# Stepwise mutation of a minibinder against a Tissierella pigra SLH domain-containing protein

The target was an SLH domain-containing protein from Tissierella pigra, possibly a single domain of it.

Target sequence: MKGEREMDKIKCMKKVIEVMLDGKEPKYLDFEEYIPETQDFAQLLYEMQENGYIKGFDFARAKGKPSIPFIDKDAKVTDLGIKFYKN

Starting minibinder sequence: NSLRIGANNMSPEETLREVRDGLEEQARKYPDEESIESFRRILEKKEERFKEEGKEAVADDLREIIEILKKIQEKPGVDPGEALKELVANMQ

Co-folded model of the target and the binder:
């Protein structure tokens, strides 16, 4: 019941990759159980893109941080993202 | 799985729905000038890309939203959050 932990971050990243491999846009509502703030979800996607696991996102900004993710024309999981997912 | 997913191309309808959802979140959580400006610049990129693809209807819709956002940014006497909510309500 109160098991939401930092380990959930890796689980969330892998779920983002699963959703994208299905050809779908990852949406905050799918992660609401694990990520209590929408800006934390935007930050997760931003970090995944900065780490090279995914690409094709733009981000609105608030208070100098990512706030709302948007798919640019193409959003993809990279080869590095696939390797991360299989780990 | 060596699967390389292709372009995750959003249709005009999917794009406008994403924009509407984003504006609704922005109205509730990020009504500040920085957030509105950053959102507007994203829409300008989307408009340009749809124009390049010859999809003028969605590009025109995006331009209309962009112009409303500019007006919201220029009206210091108007609550940006309420103005954004009104914009979202009119995007039916």
């Amino acid at each position: 019941m109160k098991g939401e932990r930092e380990m959930d971050k890796i689980k969330c990243m892998k779920k983002v990759i699963e959703v994208m491999l299905d050809g779908k846009e990852p949406k905050y509502l799918d992660f609401e159980e694990y990520i209590p703030e929408t800006q934390d979800f935007a930050q997760l996607l931003y970090e995944m893109q900065e780490n090279g696991y995914i690409k094709g996102f733009d981000f609105a900004r608030a208070k100098g941080k990512p706030s709302i993710p948007f798919i640019d024309k193409d959003a993809k999981v990279t080869d590095l993202g696939i390797k991360f997912y299989k780990n | 799985n060596s699967l390389r997913i292709g372009a995750n191309n959003m249709s005009p309808e999917e794009t406008l729905r994403e924009v509407r959802d984003g504006l609704e979140e922005q109205a509730r959580k990020y009504p500040d000038e920085e957030s509105i400006e950053s959102f507007r610049r994203i829409l300008e990129k989307k408009e340009e890309r749809f124009k390049e693809e010859g999809k003028e209807a969605v590009a025109d819709d995006l331009r209309e939203i962009i112009e409303i956002l500019k007006k919201i940014q220029e009206k210091p006497g108007v609550d940006p959050g309420e103005a954004l909510k009104e914009l979202v309500a009119n995007m039916q």

All structures and binding outcomes described here were computed, and none was measured in an experiment.

## Step 1: R49Y

The starting design served as the template, the best design so far. Its Arg49, in helix 2, formed a salt bridge with target Asp72 and lay against Lys73. Predicted affinity decreased with tyrosine in its place. The variant could not be placed reliably on the target, but a neutral ring would presumably forfeit the charge pairing.

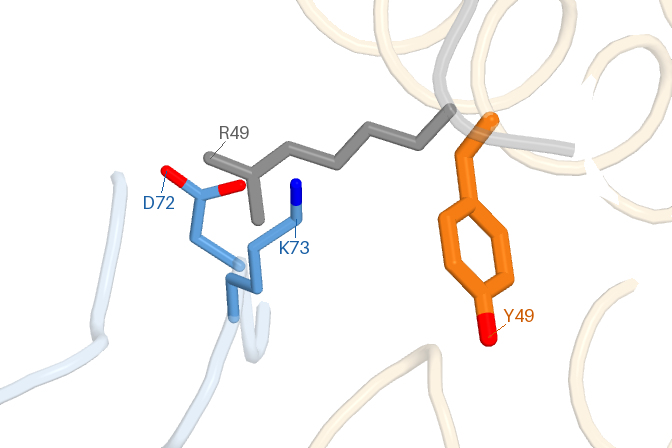
R49Y beside target Asp72 and Lys73, with the old side chain in gray, the new one in orange and target residues in blue. In every panel, a dashed line is a polar contact in that particular model; only those that persist from model to model count as bonds in the text.

## Step 2: M10F

Met10, in the binder's N-terminal loop, rested against target Ile71. Mutation to phenylalanine was predicted to weaken binding. No dependable binding geometry emerged, although a rigid ring may suit this spot less well than a flexible chain.

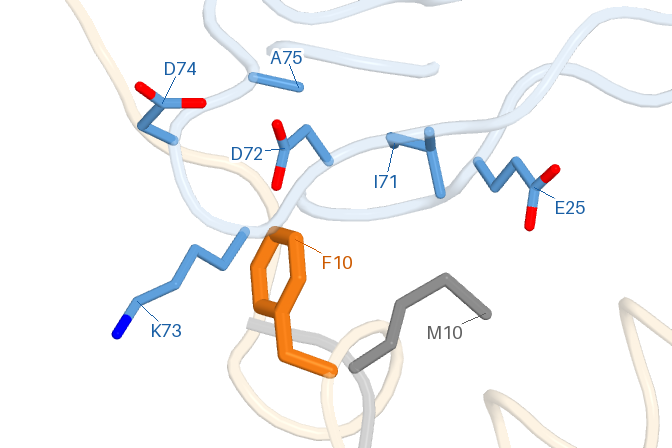
M10F near target Glu25 and the stretch from Ile71 to Ala75.

## Step 3: S35R+E53L

Both mutations fell in binder helix 2, where Ser35 hydrogen-bonded to the backbone of target Arg61 and touched Ala62, and Glu53 formed a salt bridge with target Lys73. Predicted affinity decreased sharply, and the new contacts were uncertain. Arginine may have crowded the target strand, and leucine could not pair with a charge, but the two effects were not separated.

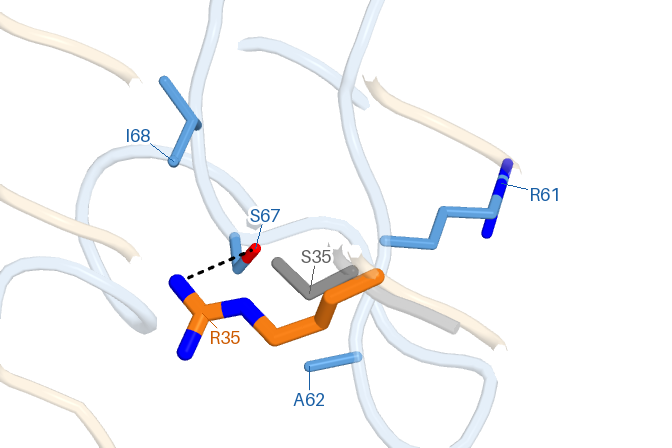
S35R with target Arg61, Ala62, Ser67 and Ile68.

## Step 4: G22Y+E53D

Gly22, in binder helix 1, only grazed target Ile68, while binder Glu53 paired with target Lys73. Together the mutations were predicted to weaken binding greatly. The complex was poorly defined. Possibly tyrosine found no room where glycine had been, or the shorter aspartate fell short of the lysine.

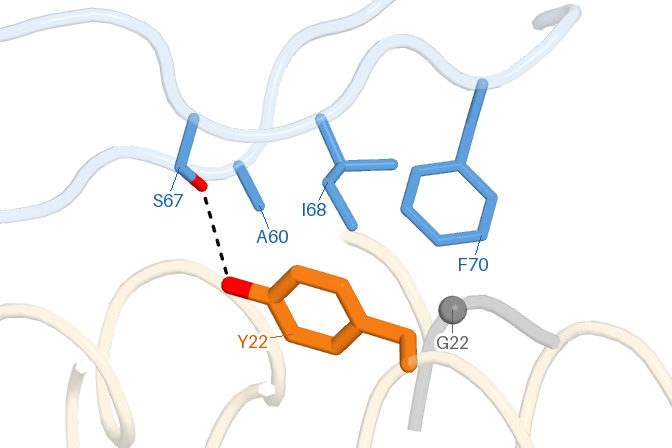
G22Y with target Ala60, Ser67, Ile68 and Phe70.

## Step 5: N8I

Asn8, in the binder's N-terminal loop, contacted target Ala75. With isoleucine there, predicted affinity increased greatly, and the variant became the template. Ile8 nestled among target Met20, Gly23, Lys24, Ile71 and Ala75, and its backbone hydrogen-bonded to that of Ala75. The branched, nonpolar side chain probably filled a largely hydrophobic recess that asparagine had used poorly. Elsewhere, binder Arg4 no longer lay near the like charge of target Lys76, and binder Ile5 lost its contact with target Leu21.

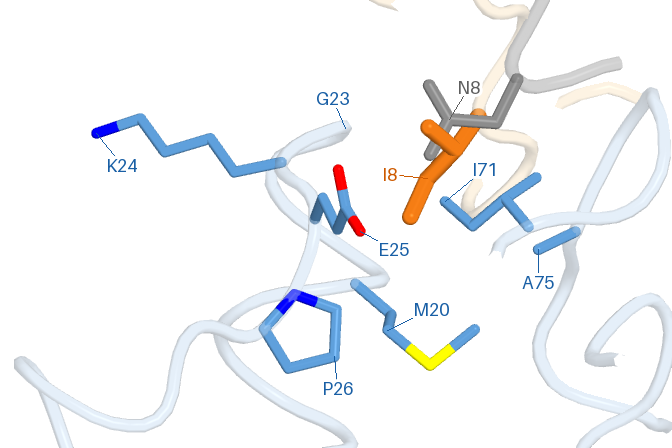
N8I with target Met20, Gly23, Lys24, Ile71 and Ala75.

## Step 6: F39W+K46L

In binder helix 2, Phe39 lay against target Ile68 and Phe70. Binder Lys46 also touched Phe70 and hydrogen-bonded to the backbone of target Ile71. Mutating both caused a large decrease in predicted affinity and left no trustworthy model of the complex. Tryptophan may have been too bulky, and a leucine side chain cannot donate a hydrogen bond.

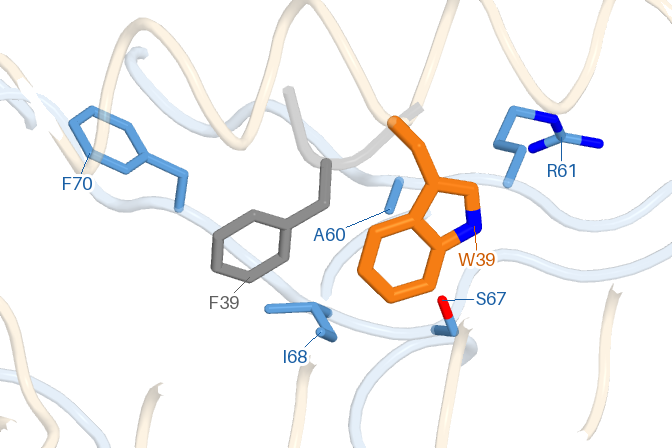
F39W with target Ala60, Arg61, Ser67, Ile68 and Phe70.

## Step 7: A7P+Q26M

Binder loop residue Ala7 made glancing contact with target Met20, Gly23, Ala75 and Lys76, and Gln26 in binder helix 1 brushed target Ile68. The pair was predicted to strengthen binding and was carried forward. Pro7 settled against target Asp74, whereas Met26 remained marginal. Binder Glu34 gained contacts with target Arg61 and Ala62, while binder Glu53 ceased to rest against target Lys73. Proline may have stiffened the loop beside Ile8, although neither mutation was tested alone.

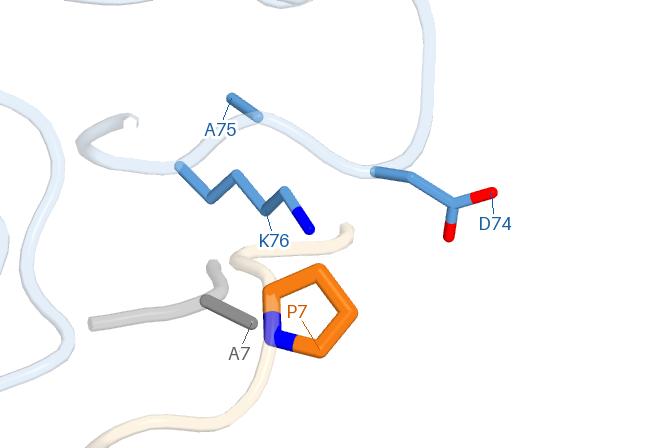
A7P with target Asp74, Ala75 and Lys76.

## Step 8: I42M+K46I

Ile42, in binder helix 2, covered target Asp58, Phe59, Ala60 and Phe70. One turn along, Lys46 engaged target Phe70 and the Ile71 backbone. Predicted affinity fell steeply when both were replaced, and the binder's position became uncertain. Loss of the lysine's hydrogen bond was again a plausible cause, as was a poorer fit of the unbranched methionine.

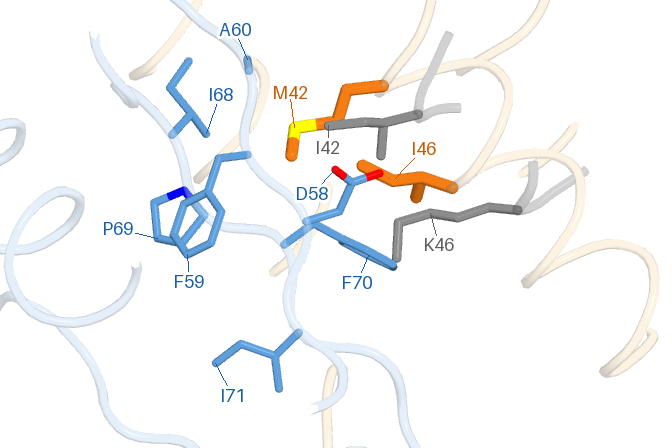
I42M+K46I with target Asp58 to Ala60 and Ile68 to Ile71.

## Step 9: M10F+E18N

Binder Met10 touched target Ile71. Glu18, in binder helix 1, contacted target Phe70 and hydrogen-bonded to the Ile71 backbone, close to the like charge of target Glu25. The combination was predicted to weaken binding substantially. Phe10 still reached Ile71, but Asn18 abandoned Phe70 and Ile71 for hydrogen bonds to target Glu25 and Lys27. Relief of the repulsion apparently did not offset the losses, though M10F, unfavorable alone in step 2, may also have contributed.

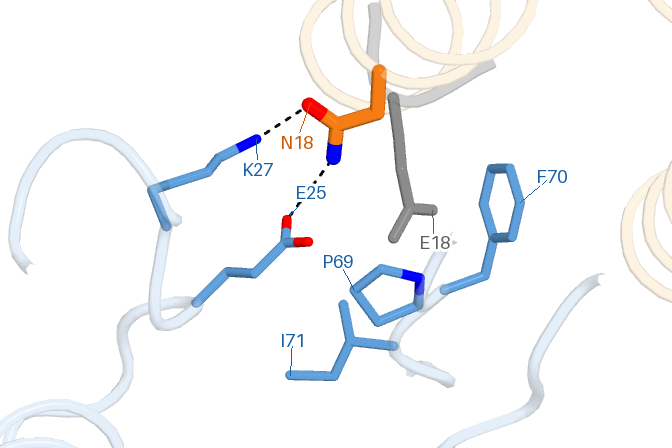
E18N with target Glu25, Lys27, Pro69, Phe70 and Ile71.

## Step 10: R4V+S38N

Binder loop residue Arg4 scarcely reached target Leu21. Ser38, in binder helix 2, sat against target Ala60 and hydrogen-bonded to the Arg61 backbone. A large drop in predicted affinity followed the two mutations, and no contacts could be assigned. Asparagine may have been too large for the serine's place, but an effect of Val4 could not be excluded.

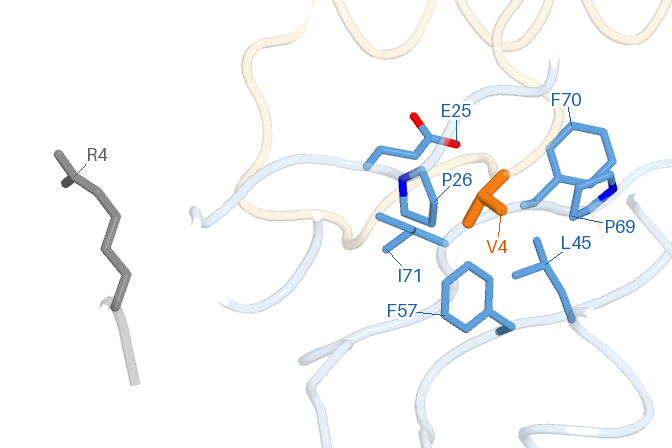
R4V, overlaid on the template's pose, with target residues including Glu25, Pro26, Phe70 and Ile71.

## Step 11: E18P+I42T

Binder Glu18 and Ile42 both touched target Phe70, the former also bonding to the target's Ile71 backbone and the latter covering its strand from Asp58 to Ala60. The double mutant was expected to bind far more weakly than the template. Its placement was unresolved. Proline could have distorted helix 1, and threonine offered less nonpolar surface than isoleucine.

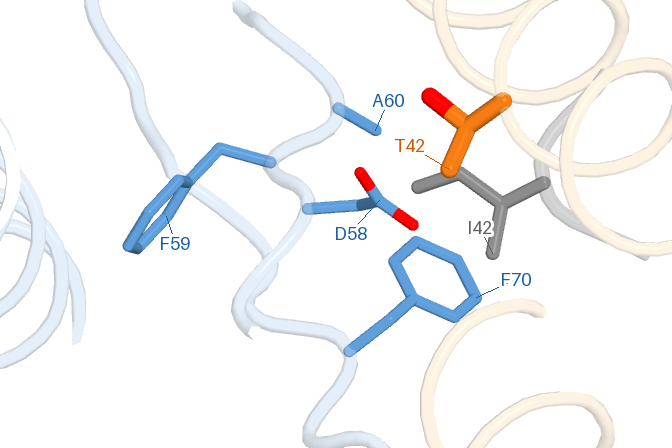
I42T with target Asp58, Phe59, Ala60 and Phe70.

## Step 12: S38R

Binder Ser38, which met target Ala60 and the Arg61 backbone, was mutated alone to arginine. Predicted affinity decreased greatly, and no reliable complex was obtained. As asparagine had in step 10, arginine enlarged a side chain lying close to the target strand, which suggested a lack of room. Repulsion from target Arg61 may have added to the cost.

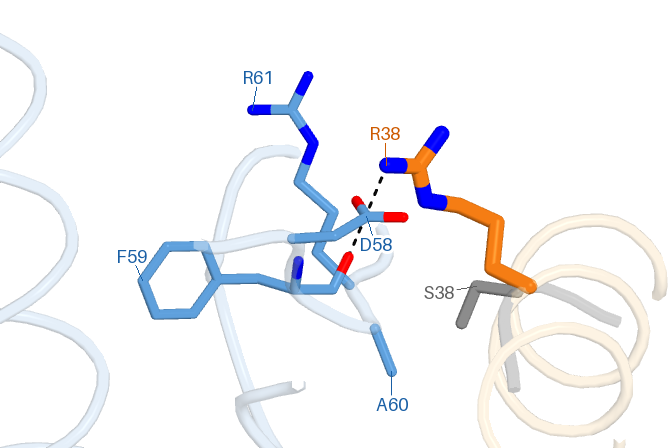
S38R with target Asp58, Phe59, Ala60 and Arg61.

## Step 13: M10L+I66V

Binder Met10 leaned on target Ile71, whereas Ile66, in binder helix 3, had no persistent target contact. Predicted affinity increased, and both mutations entered the template. Leu10 kept the Ile71 contact and Val66 stayed out of the interface. Binder Asn9 now lay against target Asp74, and binder Glu18 against target Glu25. Leucine may have seated the loop better than methionine or phenylalanine, although an indirect effect of Val66 remained possible.

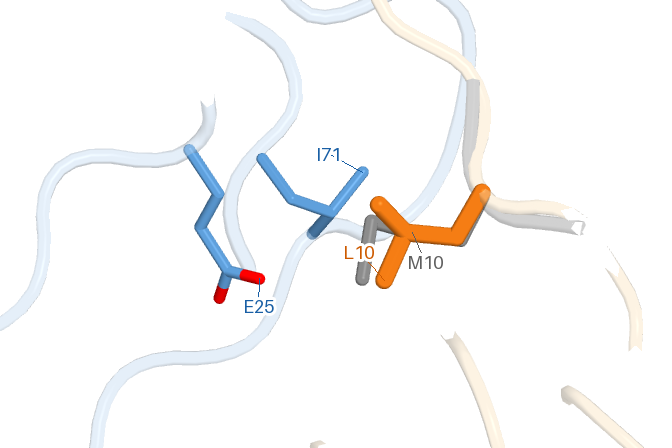
M10L with target Glu25 and Ile71.

## Step 14: K29T+I42W

Lys29, in binder helix 1, hydrogen-bonded to target Thr38, and binder Ile42 occupied the patch formed by target Asp58, Phe59, Ala60 and Phe70. These mutations were predicted to weaken binding severely, and the bound arrangement was unclear. Threonine may have been too short to reach Thr38, or tryptophan too large for the patch.

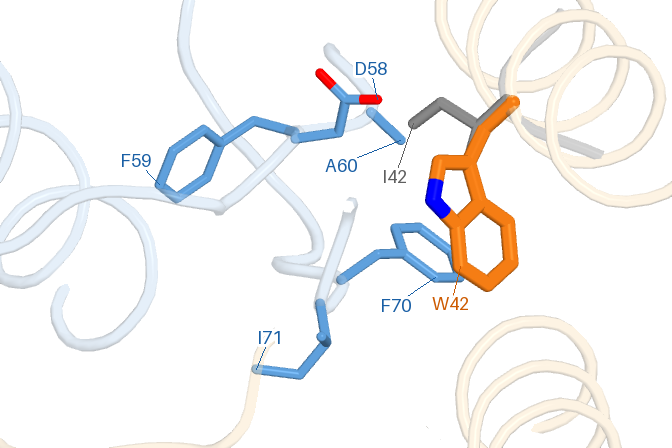
I42W, overlaid on the template's pose, with target Asp58, Phe59, Ala60, Phe70 and Ile71.

## Step 15: I8K+E34Q

Binder Ile8 sat among target Met20, Gly23, Lys24 and Ala75. Glu34, in binder helix 2, contacted target Arg61 and Ala62 and hydrogen-bonded to the backbone of Lys63 and Gly64. Predicted affinity dropped sharply on mutating both. Lys8 lost the backbone bond to Ala75 and merely skimmed Gly23, while Gln34 hardly reached Arg61. Binder Pro7 shifted toward target Met20 and Lys24, and neither it nor Asn9 still rested on target Asp74. A charged residue in the nonpolar recess probably displaced the loop, though it was not tested alone.

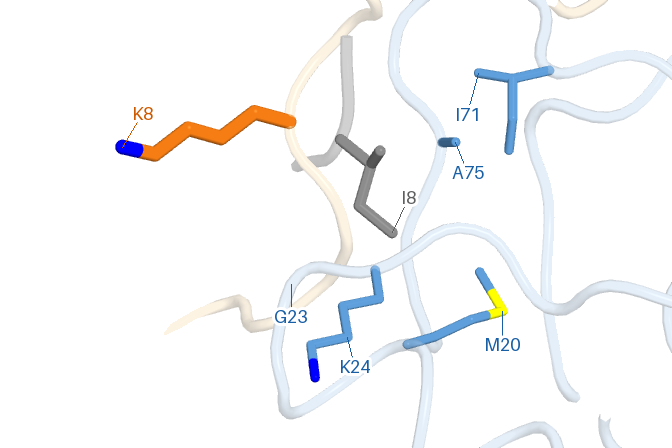
I8K with target Met20, Gly23, Lys24, Ile71 and Ala75.

## Step 16: N9E+E34Q

Binder loop residue Asn9 hydrogen-bonded to the side chain and backbone of target Asp74, and binder Glu34 engaged target Arg61 through Gly64. The pair was predicted to weaken binding. Glu9 lost the hydrogen bonds and brought a negative charge beside Asp74, whereas Gln34 this time preserved the glutamate's contacts. N9E was therefore the likelier cause, although losing the charge at position 34 may also have mattered.

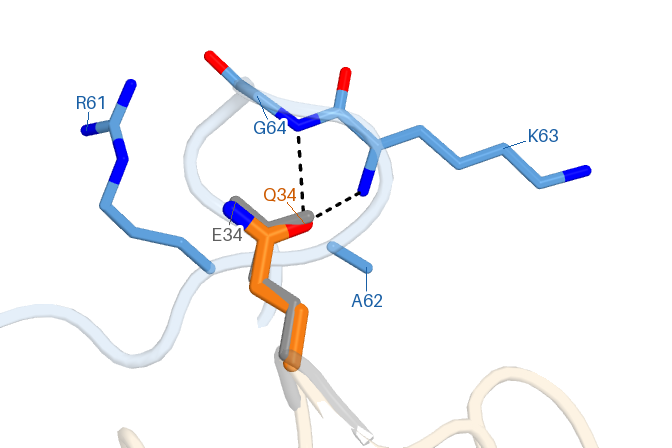
E34Q with target Arg61, Ala62, Lys63 and Gly64.

## Final design: A7P+N8I+M10L+Q26M+I66V

The template from step 13 was the best design overall, with far higher predicted affinity than the start and a confidently modelled interface.

Final sequence: NSLRIGPINLSPEETLREVRDGLEEMARKYPDEESIESFRRILEKKEERFKEEGKEAVADDLREIVEILKKIQEKPGVDPGEALKELVANMQ

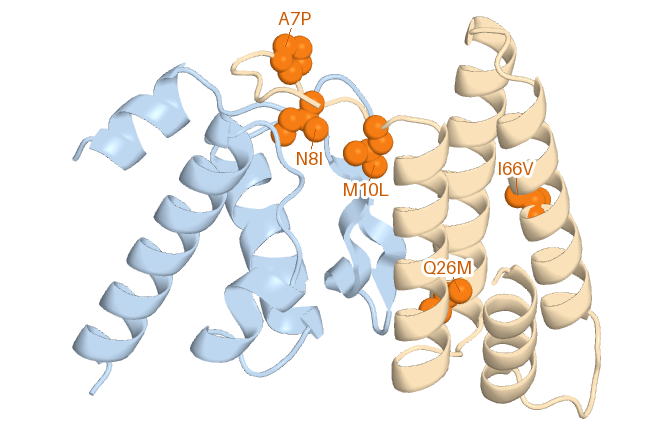
The final complex, with the target in pale blue, the binder in pale orange and side chains that differ from the start as orange spheres.

The predictions favored a binder loop with a branched, nonpolar residue at position 8, facing target Met20 and Ala75. N8I was the only gain isolated to one mutation. A neutral hydrogen-bonding residue at position 9 appeared to suit target Asp74, and Pro7 and Leu10 were each favored as part of a pair.

On the binder's helices, the favored design kept nonpolar Phe39 and Ile42 against target Phe70, a small Ser38 at the target's Arg61 backbone, and Glu18 and Lys46 bonded to its Ile71 backbone. Positively charged binder Lys45 and Arg49 complemented target Asp58 and Asp72. Binder Glu25, Lys29 and Tyr30 hydrogen-bonded to target Thr38, and binder Glu34 to the target loop at Lys63 and Gly64.

The predictions disfavored phenylalanine at binder position 10, arginine at 38 and tyrosine at 49. Less certainly, because the mutations came in pairs, they also argued against lysine at 8, glutamate at 9, bulky residues at 22, 35 or 39, and the replacements tried for Glu18, Ile42 and Lys46.